# Fitting a minibinder to a Prevotella monooxygenase

How do you grip a surface that mixes greasy side chains with charged ones? On this antibiotic biosynthesis monooxygenase from an unclassified Prevotella, a binder must cover a nonpolar, mostly helical patch while finding partners for the polar groups around it. Every structure and binding outcome here comes from computation, and none from experiment.

Target sequence: MIRLNCFFTLADEEKKKAFVSLAQELVEKSRTDAGCIAYDILFSCTNPLAGMICETWQDQASLDLHAHAEHFTRLVPQIKALTVEGMKRDDFLF

Starting binder, 83 residues: RRYLSDEEYERFVAGARSDEEAGRRYEALRRLPLSEDQRRLALLFMFEIIFMGYSEEQLARRFGPEDAAEFARIDRAVERALQ

Here is the predicted structure of the unmutated complex.
């Protein structure tokens, strides 16, 4: 299985409001992708503008298909654009 | 199409244009004298690097060394156009 932790920071509360709207749809739709074990977006309790997209995928093939999904290609670019410097991804194989 | 279906291509283009970095790269890519297959290959690699965080090495393992070398050549031309 593959765990992804994708860290991000938002500039202000206005950016966060827009981000959360898109993120709710991304989470809901990504959880139905084949091979998705877990998918959520979490905010830090010590910095409410910092957060992490946490994902668990069955295998690399499932993750590759997710990258081509309609909701990914529509929502992830807009989500990245709302961040200060994009996502910093840590991958874990287990 | 070889790399992206027409539907996927349109989604990748729209996604790239919604992001400042990817949009600038896509507009530079669009102006290069490339075949349709070359443009789709470059857009695919660029999109997956920027939005999925794949390395060029990971994509080379997935698509093969010839496709990776082709992307690297196109990407250098894009970089020159953006300087």
């Amino acid at each position: 299985m593959i765990r992804l932790n994708c860290f991000f920071t938002l500039a202000d509360e206005e950016k966060k409001k827009a981000f959360v709207s898109l993120a709710q749809e991304l989470v809901e739709k990504s959880r139905t992708d084949a091979g998705c074990i877990a998918y959520d977006i979490l905010f830090s309790c010590t910095n409410p503008l910092a957060g992490m997209i946490c994902e668990t995928w069955q295998d690399q093939a499932s993750l590759d298909l997710h990258a081509h999904a309609e909701h990914f290609t529509r929502l992830v670019p807009q989500i990245k654009a709302l961040t200060v410097e994009g996502m910093k991804r840590d991958d874990f194989l287990f | 199409r070889r790399y992206l279906s027409d539907e996927e291509y349109e989604r990748f283009v729209a996604g790239a244009r919604s992001d400042e970095e990817a949009g600038r790269r896509y507009e530079a890519l669009r102006r290069l004298p490339l075949s349709e297959d070359q443009r789709r290959l470059a857009l695919l690699f660029m999109f997956e690097i920027i939005f999925m965080g794949y390395s060029e090495e990971q994509l080379a393992r997935r698509f093969g060394p010839e496709d990776a070398a082709e992307f690297a050549r196109i990407d250098r031309a894009v970089e020159r156009a953006l300087q």

The binder's third helix lays F47, I50, F51 and M52 across a target surface that includes F72, V76 and P77. Around it, the binder's first helix meets target H68, its D19 and E21 pair with target K80, and its Y54 and R62 reach target D64.

Each variant is built from the running best and compared with it. Edits always name binder residues.

## Around target K80 and H68

Binder I50, in the third helix, rests against target K80. Is the I50A variant going to bind the target worse?

Prediction: Yes, much worse. No reliable bound arrangement emerges. Lysine has a long hydrocarbon stem, and alanine is probably too short to cover it.

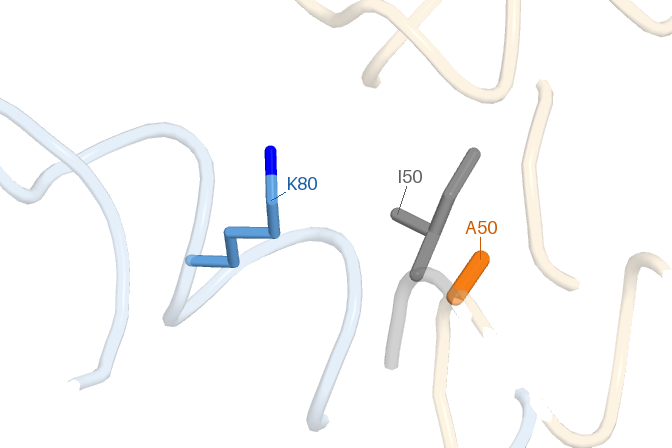
I50A overlaid on the earlier pose near target K80, with the old side chain gray, the new one orange and target residues blue. These views use one predicted model apiece and draw its polar contacts as dashes; the discussion ignores those that don't recur across predictions.

Binder R11 hydrogen-bonds to the backbone of target H68 and lies against E70 and T73, while binder F51 covers target F72, V76, P77 and K80. Does R11I+F51Y strengthen the binder's hold?

Prediction: No, binding gets far weaker, with no dependable pose. Isoleucine cannot make arginine's side-chain hydrogen bonds, and tyrosine brings a hydroxyl to a greasy patch. Either could be responsible.

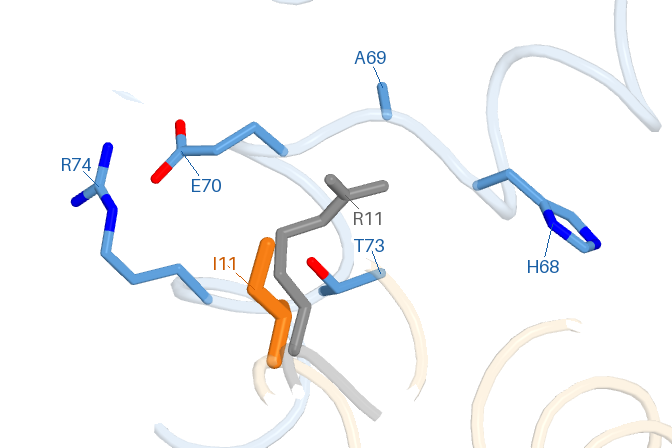
R11I overlaid on the earlier pose, with target H68, A69, E70, T73 and R74.

R11P+E21D changes the same arginine and shortens binder E21, which forms a salt bridge with target K80. Does binding go up, down or stay flat?

Prediction: Down, sharply. The complex has no trustworthy placement. Proline may disrupt the first helix, and aspartate may struggle to reach the lysine.

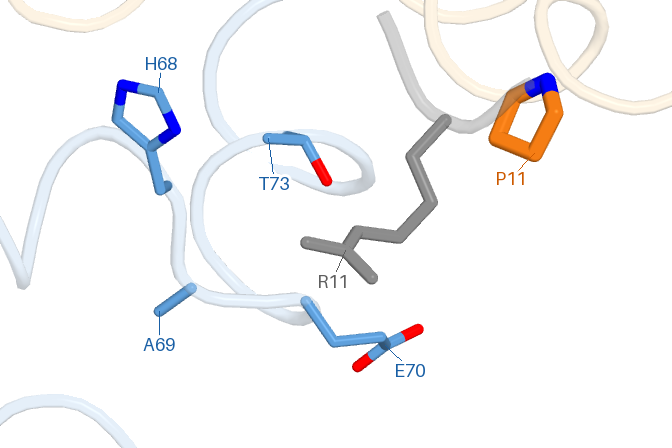
R11P overlaid on the earlier pose, with target H68, A69, E70 and T73.

## The edge near target P77

Binder S18, ending the first helix, grazes target P77. Binder F45, in the third helix, has no lasting target contact. Does S18A+F45L retain, exceed or fall short of the running best's binding?

Prediction: It exceeds it, and both edits carry forward. A18 brushes target P77, Q78 and A81, L45 still makes no steady contact, and binder E48 loses a hydrogen bond to target H68. These contacts do little to explain the gain. Alanine may steady the helix, or leucine may suit the binder's own packing.

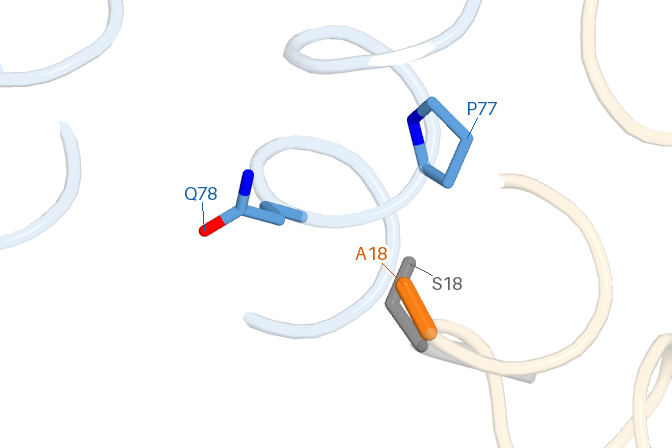
S18A beside target P77 and Q78.

The new A18 only skims target P77, Q78 and A81. Can I order A18F without worrying about losing binding?

Prediction: No, binding likely drops a long way. No convincing complex forms, which suggests this edge has no room for a ring.

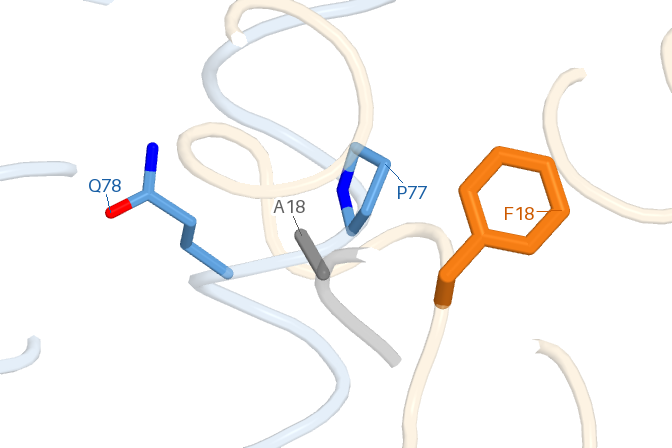
A18F overlaid on the earlier pose, with target P77 and Q78.

## The first helix and its polar partners

Binder E8 hydrogen-bonds to target H68. Is E8Y worth synthesizing if my goal is tighter binding?

Prediction: No, it probably binds far worse. Y8 leans on the histidine without that bond, and binder R11 trades a hydrogen bond to target T73 for simple contact. Ring contact seems a poor substitute for this polar arrangement.

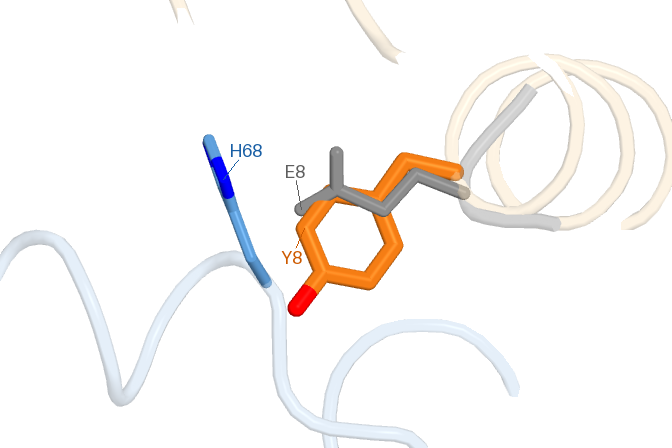
E8Y beside target H68.

In the running best, binder R11 hydrogen-bonds to target T73 and the backbone of H68 and A69, and lies along E70. Will R11K bind worse?

Prediction: Yes, worse. K11 only grazes target E70 and T73. Since the positive charge survives, the likely loss is arginine's broad guanidinium group, which can donate hydrogen bonds in several directions at once.

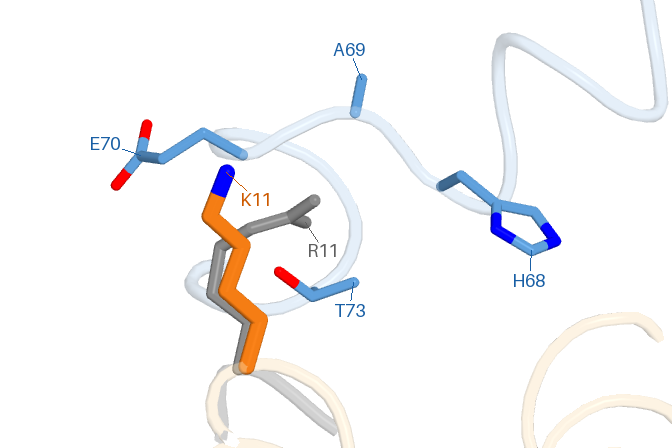
R11K with target H68, A69, E70 and T73.

R11F+R62M replaces that arginine along with binder R62, which forms a salt bridge from the fourth helix to target D64. Does the pair tighten the grip?

Prediction: No, binding weakens greatly. F11 sits against target E70 and T73, and M62 just brushes target Q60 and D64. Both positions give up polar bonds, and either loss could matter.

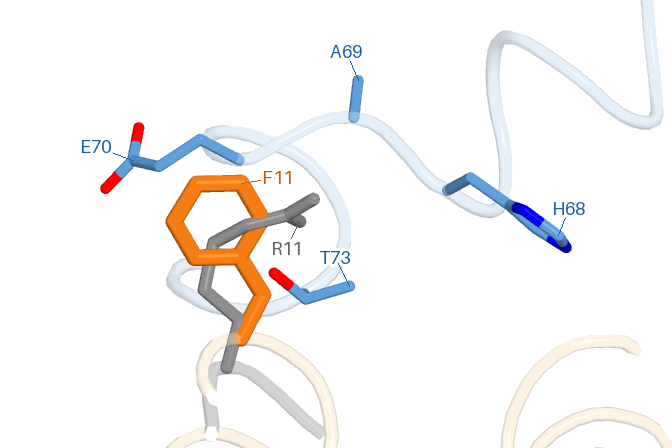
R11F with target H68, A69, E70 and T73.

## The nonpolar patch and the neighboring loop

Binder G15, in the first helix, lies in faint contact with target T73 and P77, and binder I50 leans on target K80. Up, down or flat: how does G15A+I50E affect binding?

Prediction: Far down. A15 keeps the faint contacts, and E50 both touches K80 and forms a salt bridge with it. But binder E21 loses its own bridge to K80, F51 leaves target F72, and R11 loses its bond to target T73. The new acid may merely displace an existing partner, and the added methyl may crowd the interface.

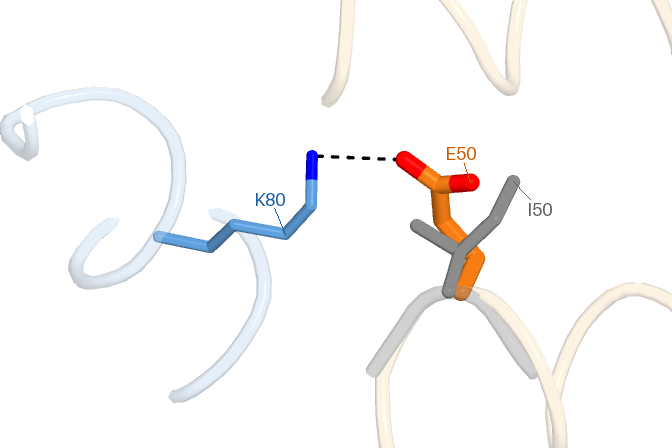
I50E beside target K80.

Binder Y54, in the loop after the third helix, hydrogen-bonds to target Q60. Binder I74, in the fifth helix, has no regular target contact. Does Y54F+I74R match, beat or trail the running best?

Prediction: It trails by a wide margin. F54 settles against target L63 and R89 with no hydroxyl to offer Q60, and binder R74 gains no steady contact. The missing bond may matter, or the arginine may unsettle the binder's fold.

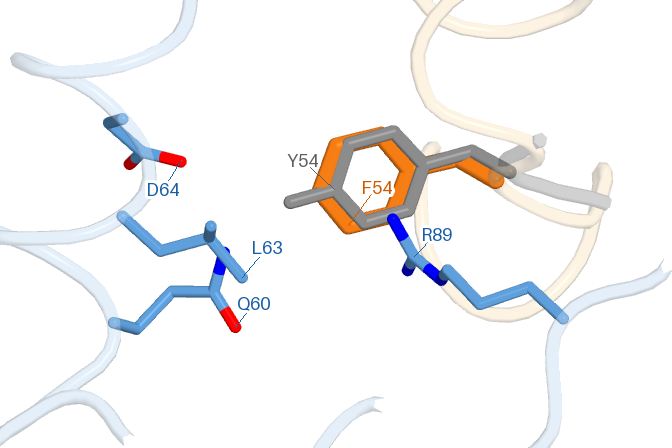
Y54F with target Q60, L63, D64 and R89.

## Target H68 and its surroundings

Binder E8 bonds to target H68, and binder R11 to T73 and the nearby target backbone. Is E8A+R11E safe to order without losing binding?

Prediction: No, binding likely collapses, and no credible pose is found. The pair removes both residues' hydrogen-bonding arrangements and puts an acid near target E70, where it could be repelled.

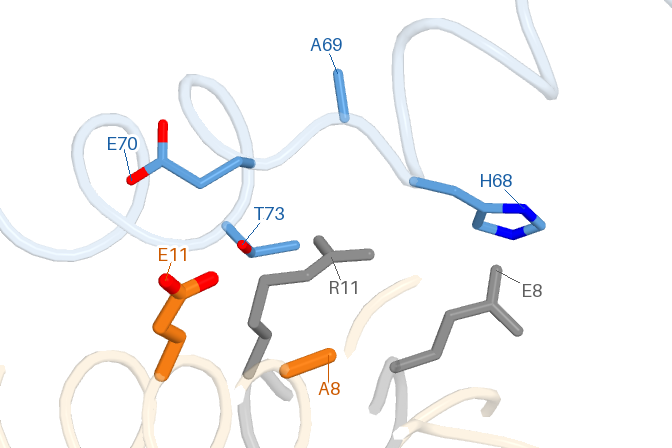
R11E and E8A overlaid on the earlier pose, with target H68, A69, E70 and T73.

E8Q+Y54F alters the binder's partners for target H68 and Q60 respectively. Is it worth making for tighter binding?

Prediction: No, it probably binds much worse. Q8 barely reaches H68, F54 rests on target R89, and binder R11 loses its bond to target T73. Each edit looks conservative, yet each position forfeits a hydrogen bond.

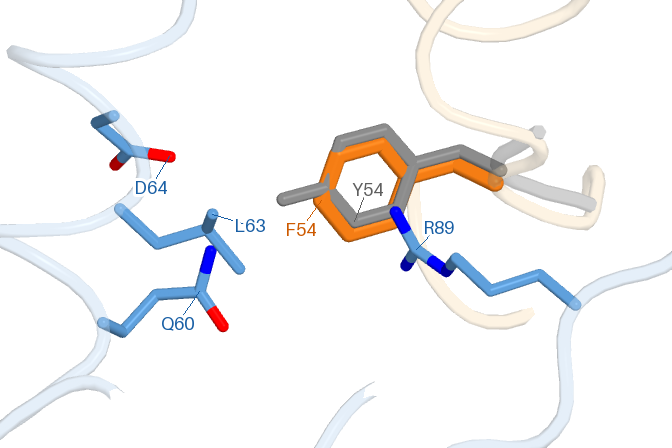
Y54F with target Q60, L63, D64 and R89.

E8Q+F47Y again changes the partner of target H68, this time alongside binder F47, which covers target F72 and T73. Will it bind worse?

Prediction: Yes, far worse. Y47 keeps those contacts, Q8 only skims H68, and binder E48 regains its bond to the histidine. Glutamine may be an inadequate partner for H68, though the added hydroxyl could also carry a cost.

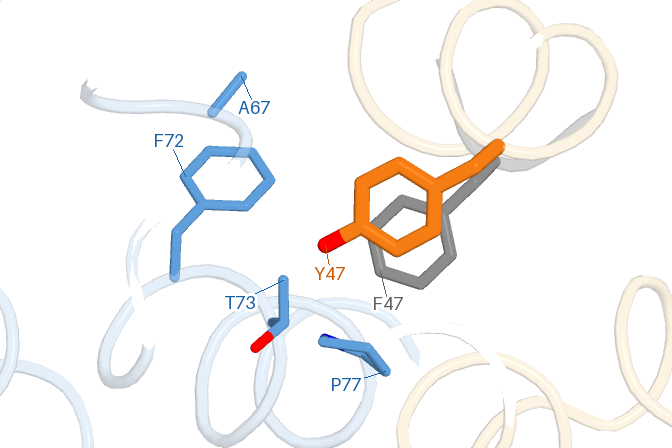
F47Y with target A67, F72, T73 and P77.

Binder A18 skims target P77, Q78 and A81, and binder R62 pairs with target D64. Does A18E+R62N strengthen binding?

Prediction: No, it gets weaker. E18 lies against target Q78 and N62 against Q60, but the D64 salt bridge is gone, as is binder E8's bond to target H68. The new contacts apparently fail to repay those losses.

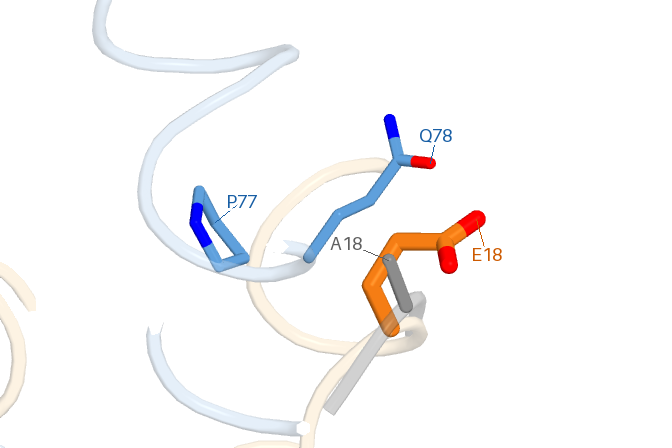
A18E beside target P77 and Q78.

E8D shortens the binder acid that hydrogen-bonds to target H68 by one carbon. Up, down or flat?

Prediction: Down, a long way. D8 still bonds to H68, but binder R11 loses its bond to target T73. Perhaps the shorter reach shifts the first helix. Together with the other edits here, this suggests that length matters as well as charge.

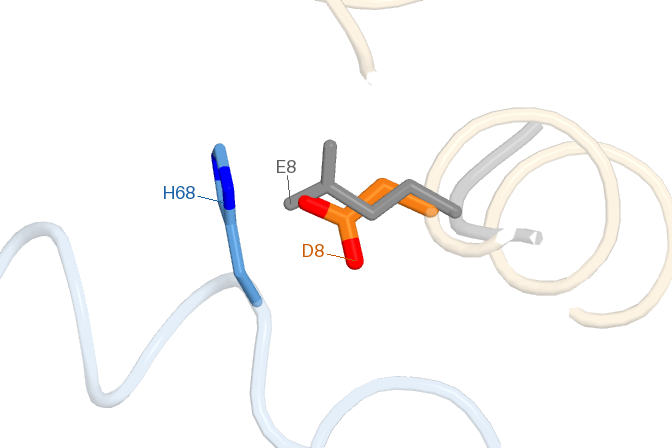
E8D beside target H68.

Binder R11 bonds to target H68, A69 and T73, and its neighbor F12 lies against H68 and T73. Does R11A+F12Y retain, exceed or fall short of the running best's binding?

Prediction: It falls short. A11 hardly touches T73, while Y12 keeps that contact and hydrogen-bonds to H68. Binder A18 settles against target P77 and Q78, and binder L44 against H68. However, binder E8, F47 and I50 lose their holds on target H68, F72 and K80 respectively. The interface appears to rearrange without making up for the missing arginine.

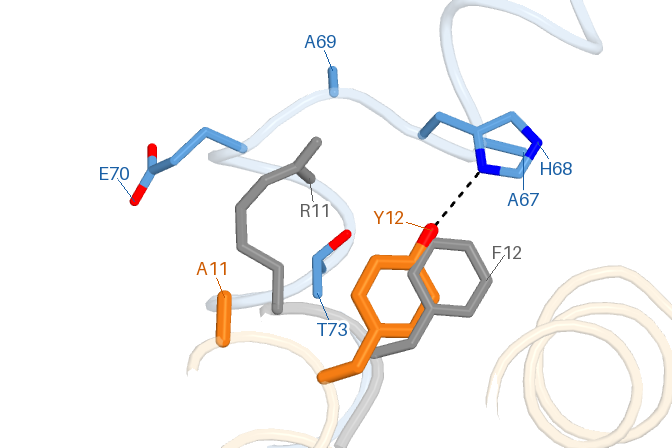
F12Y and R11A with target A67, H68, A69, E70 and T73.

E8D+R11I changes both binder side chains that hydrogen-bond to target H68, one of which also holds A69 and T73. Can I order it and keep my binding?

Prediction: No, binding likely drops steeply, with no reliable bound structure. E8D is already costly alone, and isoleucine presumably offers nothing to replace arginine's bonds.

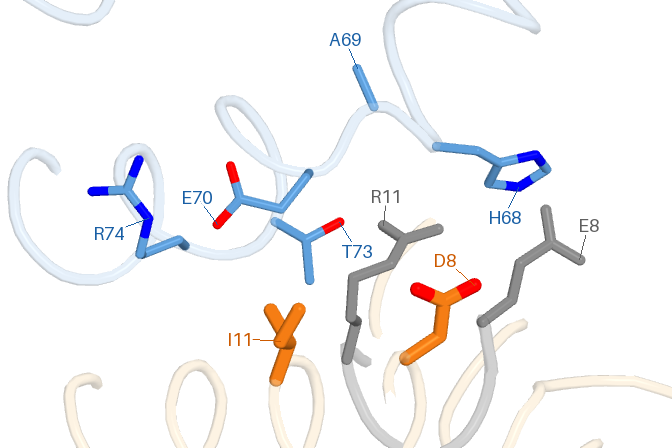
R11I and E8D overlaid on the earlier pose, with target H68, A69, E70, T73 and R74.

## Along the target helix from T73 to A81

Binder E20 opens the second helix and makes no consistent target contact. Is E20P worth synthesizing for tighter binding?

Prediction: Yes, it likely binds better, and it becomes the running best. P20 only brushes target A81, which hardly explains the gain. Proline often suits the start of a helix, and here it may steady the flanking D19 and E21 opposite target K80.

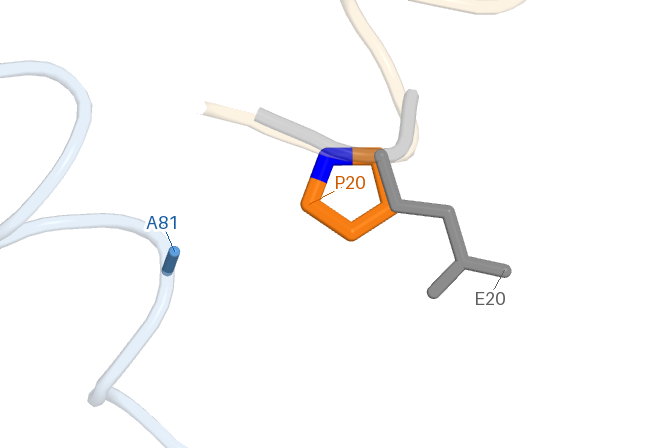
E20P beside target A81.

Binder G15 has no side chain and only just meets target T73 and P77. Is G15T going to bind worse?

Prediction: Yes, much worse. T15 hydrogen-bonds to the backbone of T73 and presses on P77, while binder E8 leans on target H68 and Y54 bonds to target R89. But binder R11 loses its bond to target A69, F51 leaves target F72, and D19 stops nestling against target K80. Binder E48 also comes close to the like-charged target D64. As with alanine here, added bulk may push the helices out of their close fit.

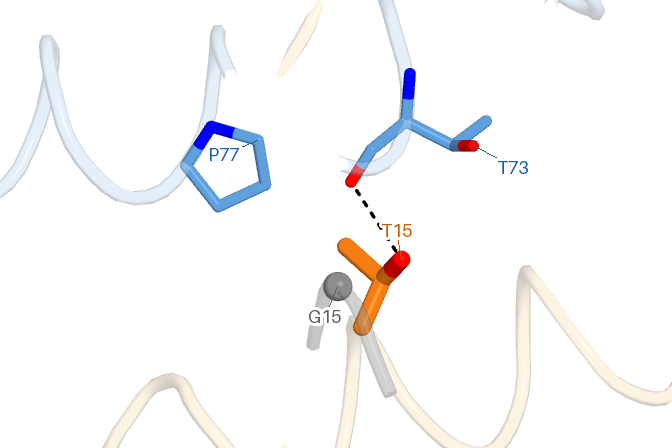
G15T beside target T73 and P77.

## What this target wants

The best design overall carries S18A+F45L+E20P. It is predicted to bind far better than the start, with a confidently modelled interface.

Final binder: RRYLSDEEYERFVAGARADPEAGRRYEALRRLPLSEDQRRLALLLMFEIIFMGYSEEQLARRFGPEDAAEFARIDRAVERALQ

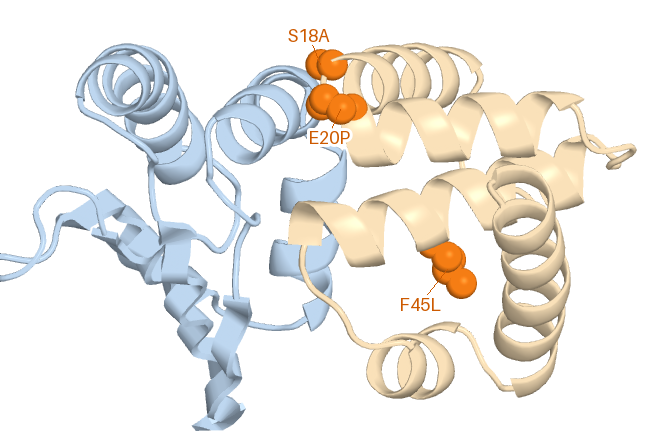
The final complex, with the target pale blue, the binder pale orange and side chains that differ from the start as orange spheres.

The predictions favor a nonpolar center. Binder F47, F51 and M52 cover the patch around target F72, and I50 supplies hydrocarbon bulk against target K80. M52 also makes a backbone hydrogen bond to target R89, though it is never edited.

At the rim, they favor polar groups of the proper shape and reach: glutamate at binder position 8 for target H68, and arginine at 11 for T73 and the backbone of H68 and A69, with F12 alongside. Binder D19 and E21 pair with target K80, Y54 with Q60, R62 with D64, and Q58 with D91. Evidence for E21, Y54 and R62 comes only from combined edits, and D19 and Q58 are untested.

The predictions also favor glycine at binder position 15, a small residue at 18 and proline at 20, with the gains coming from positions that touch the target lightly or not at all. Avoid adding bulk near target P77, replacing E8 or R11 even with close relatives, and accepting a new contact at the cost of established ones.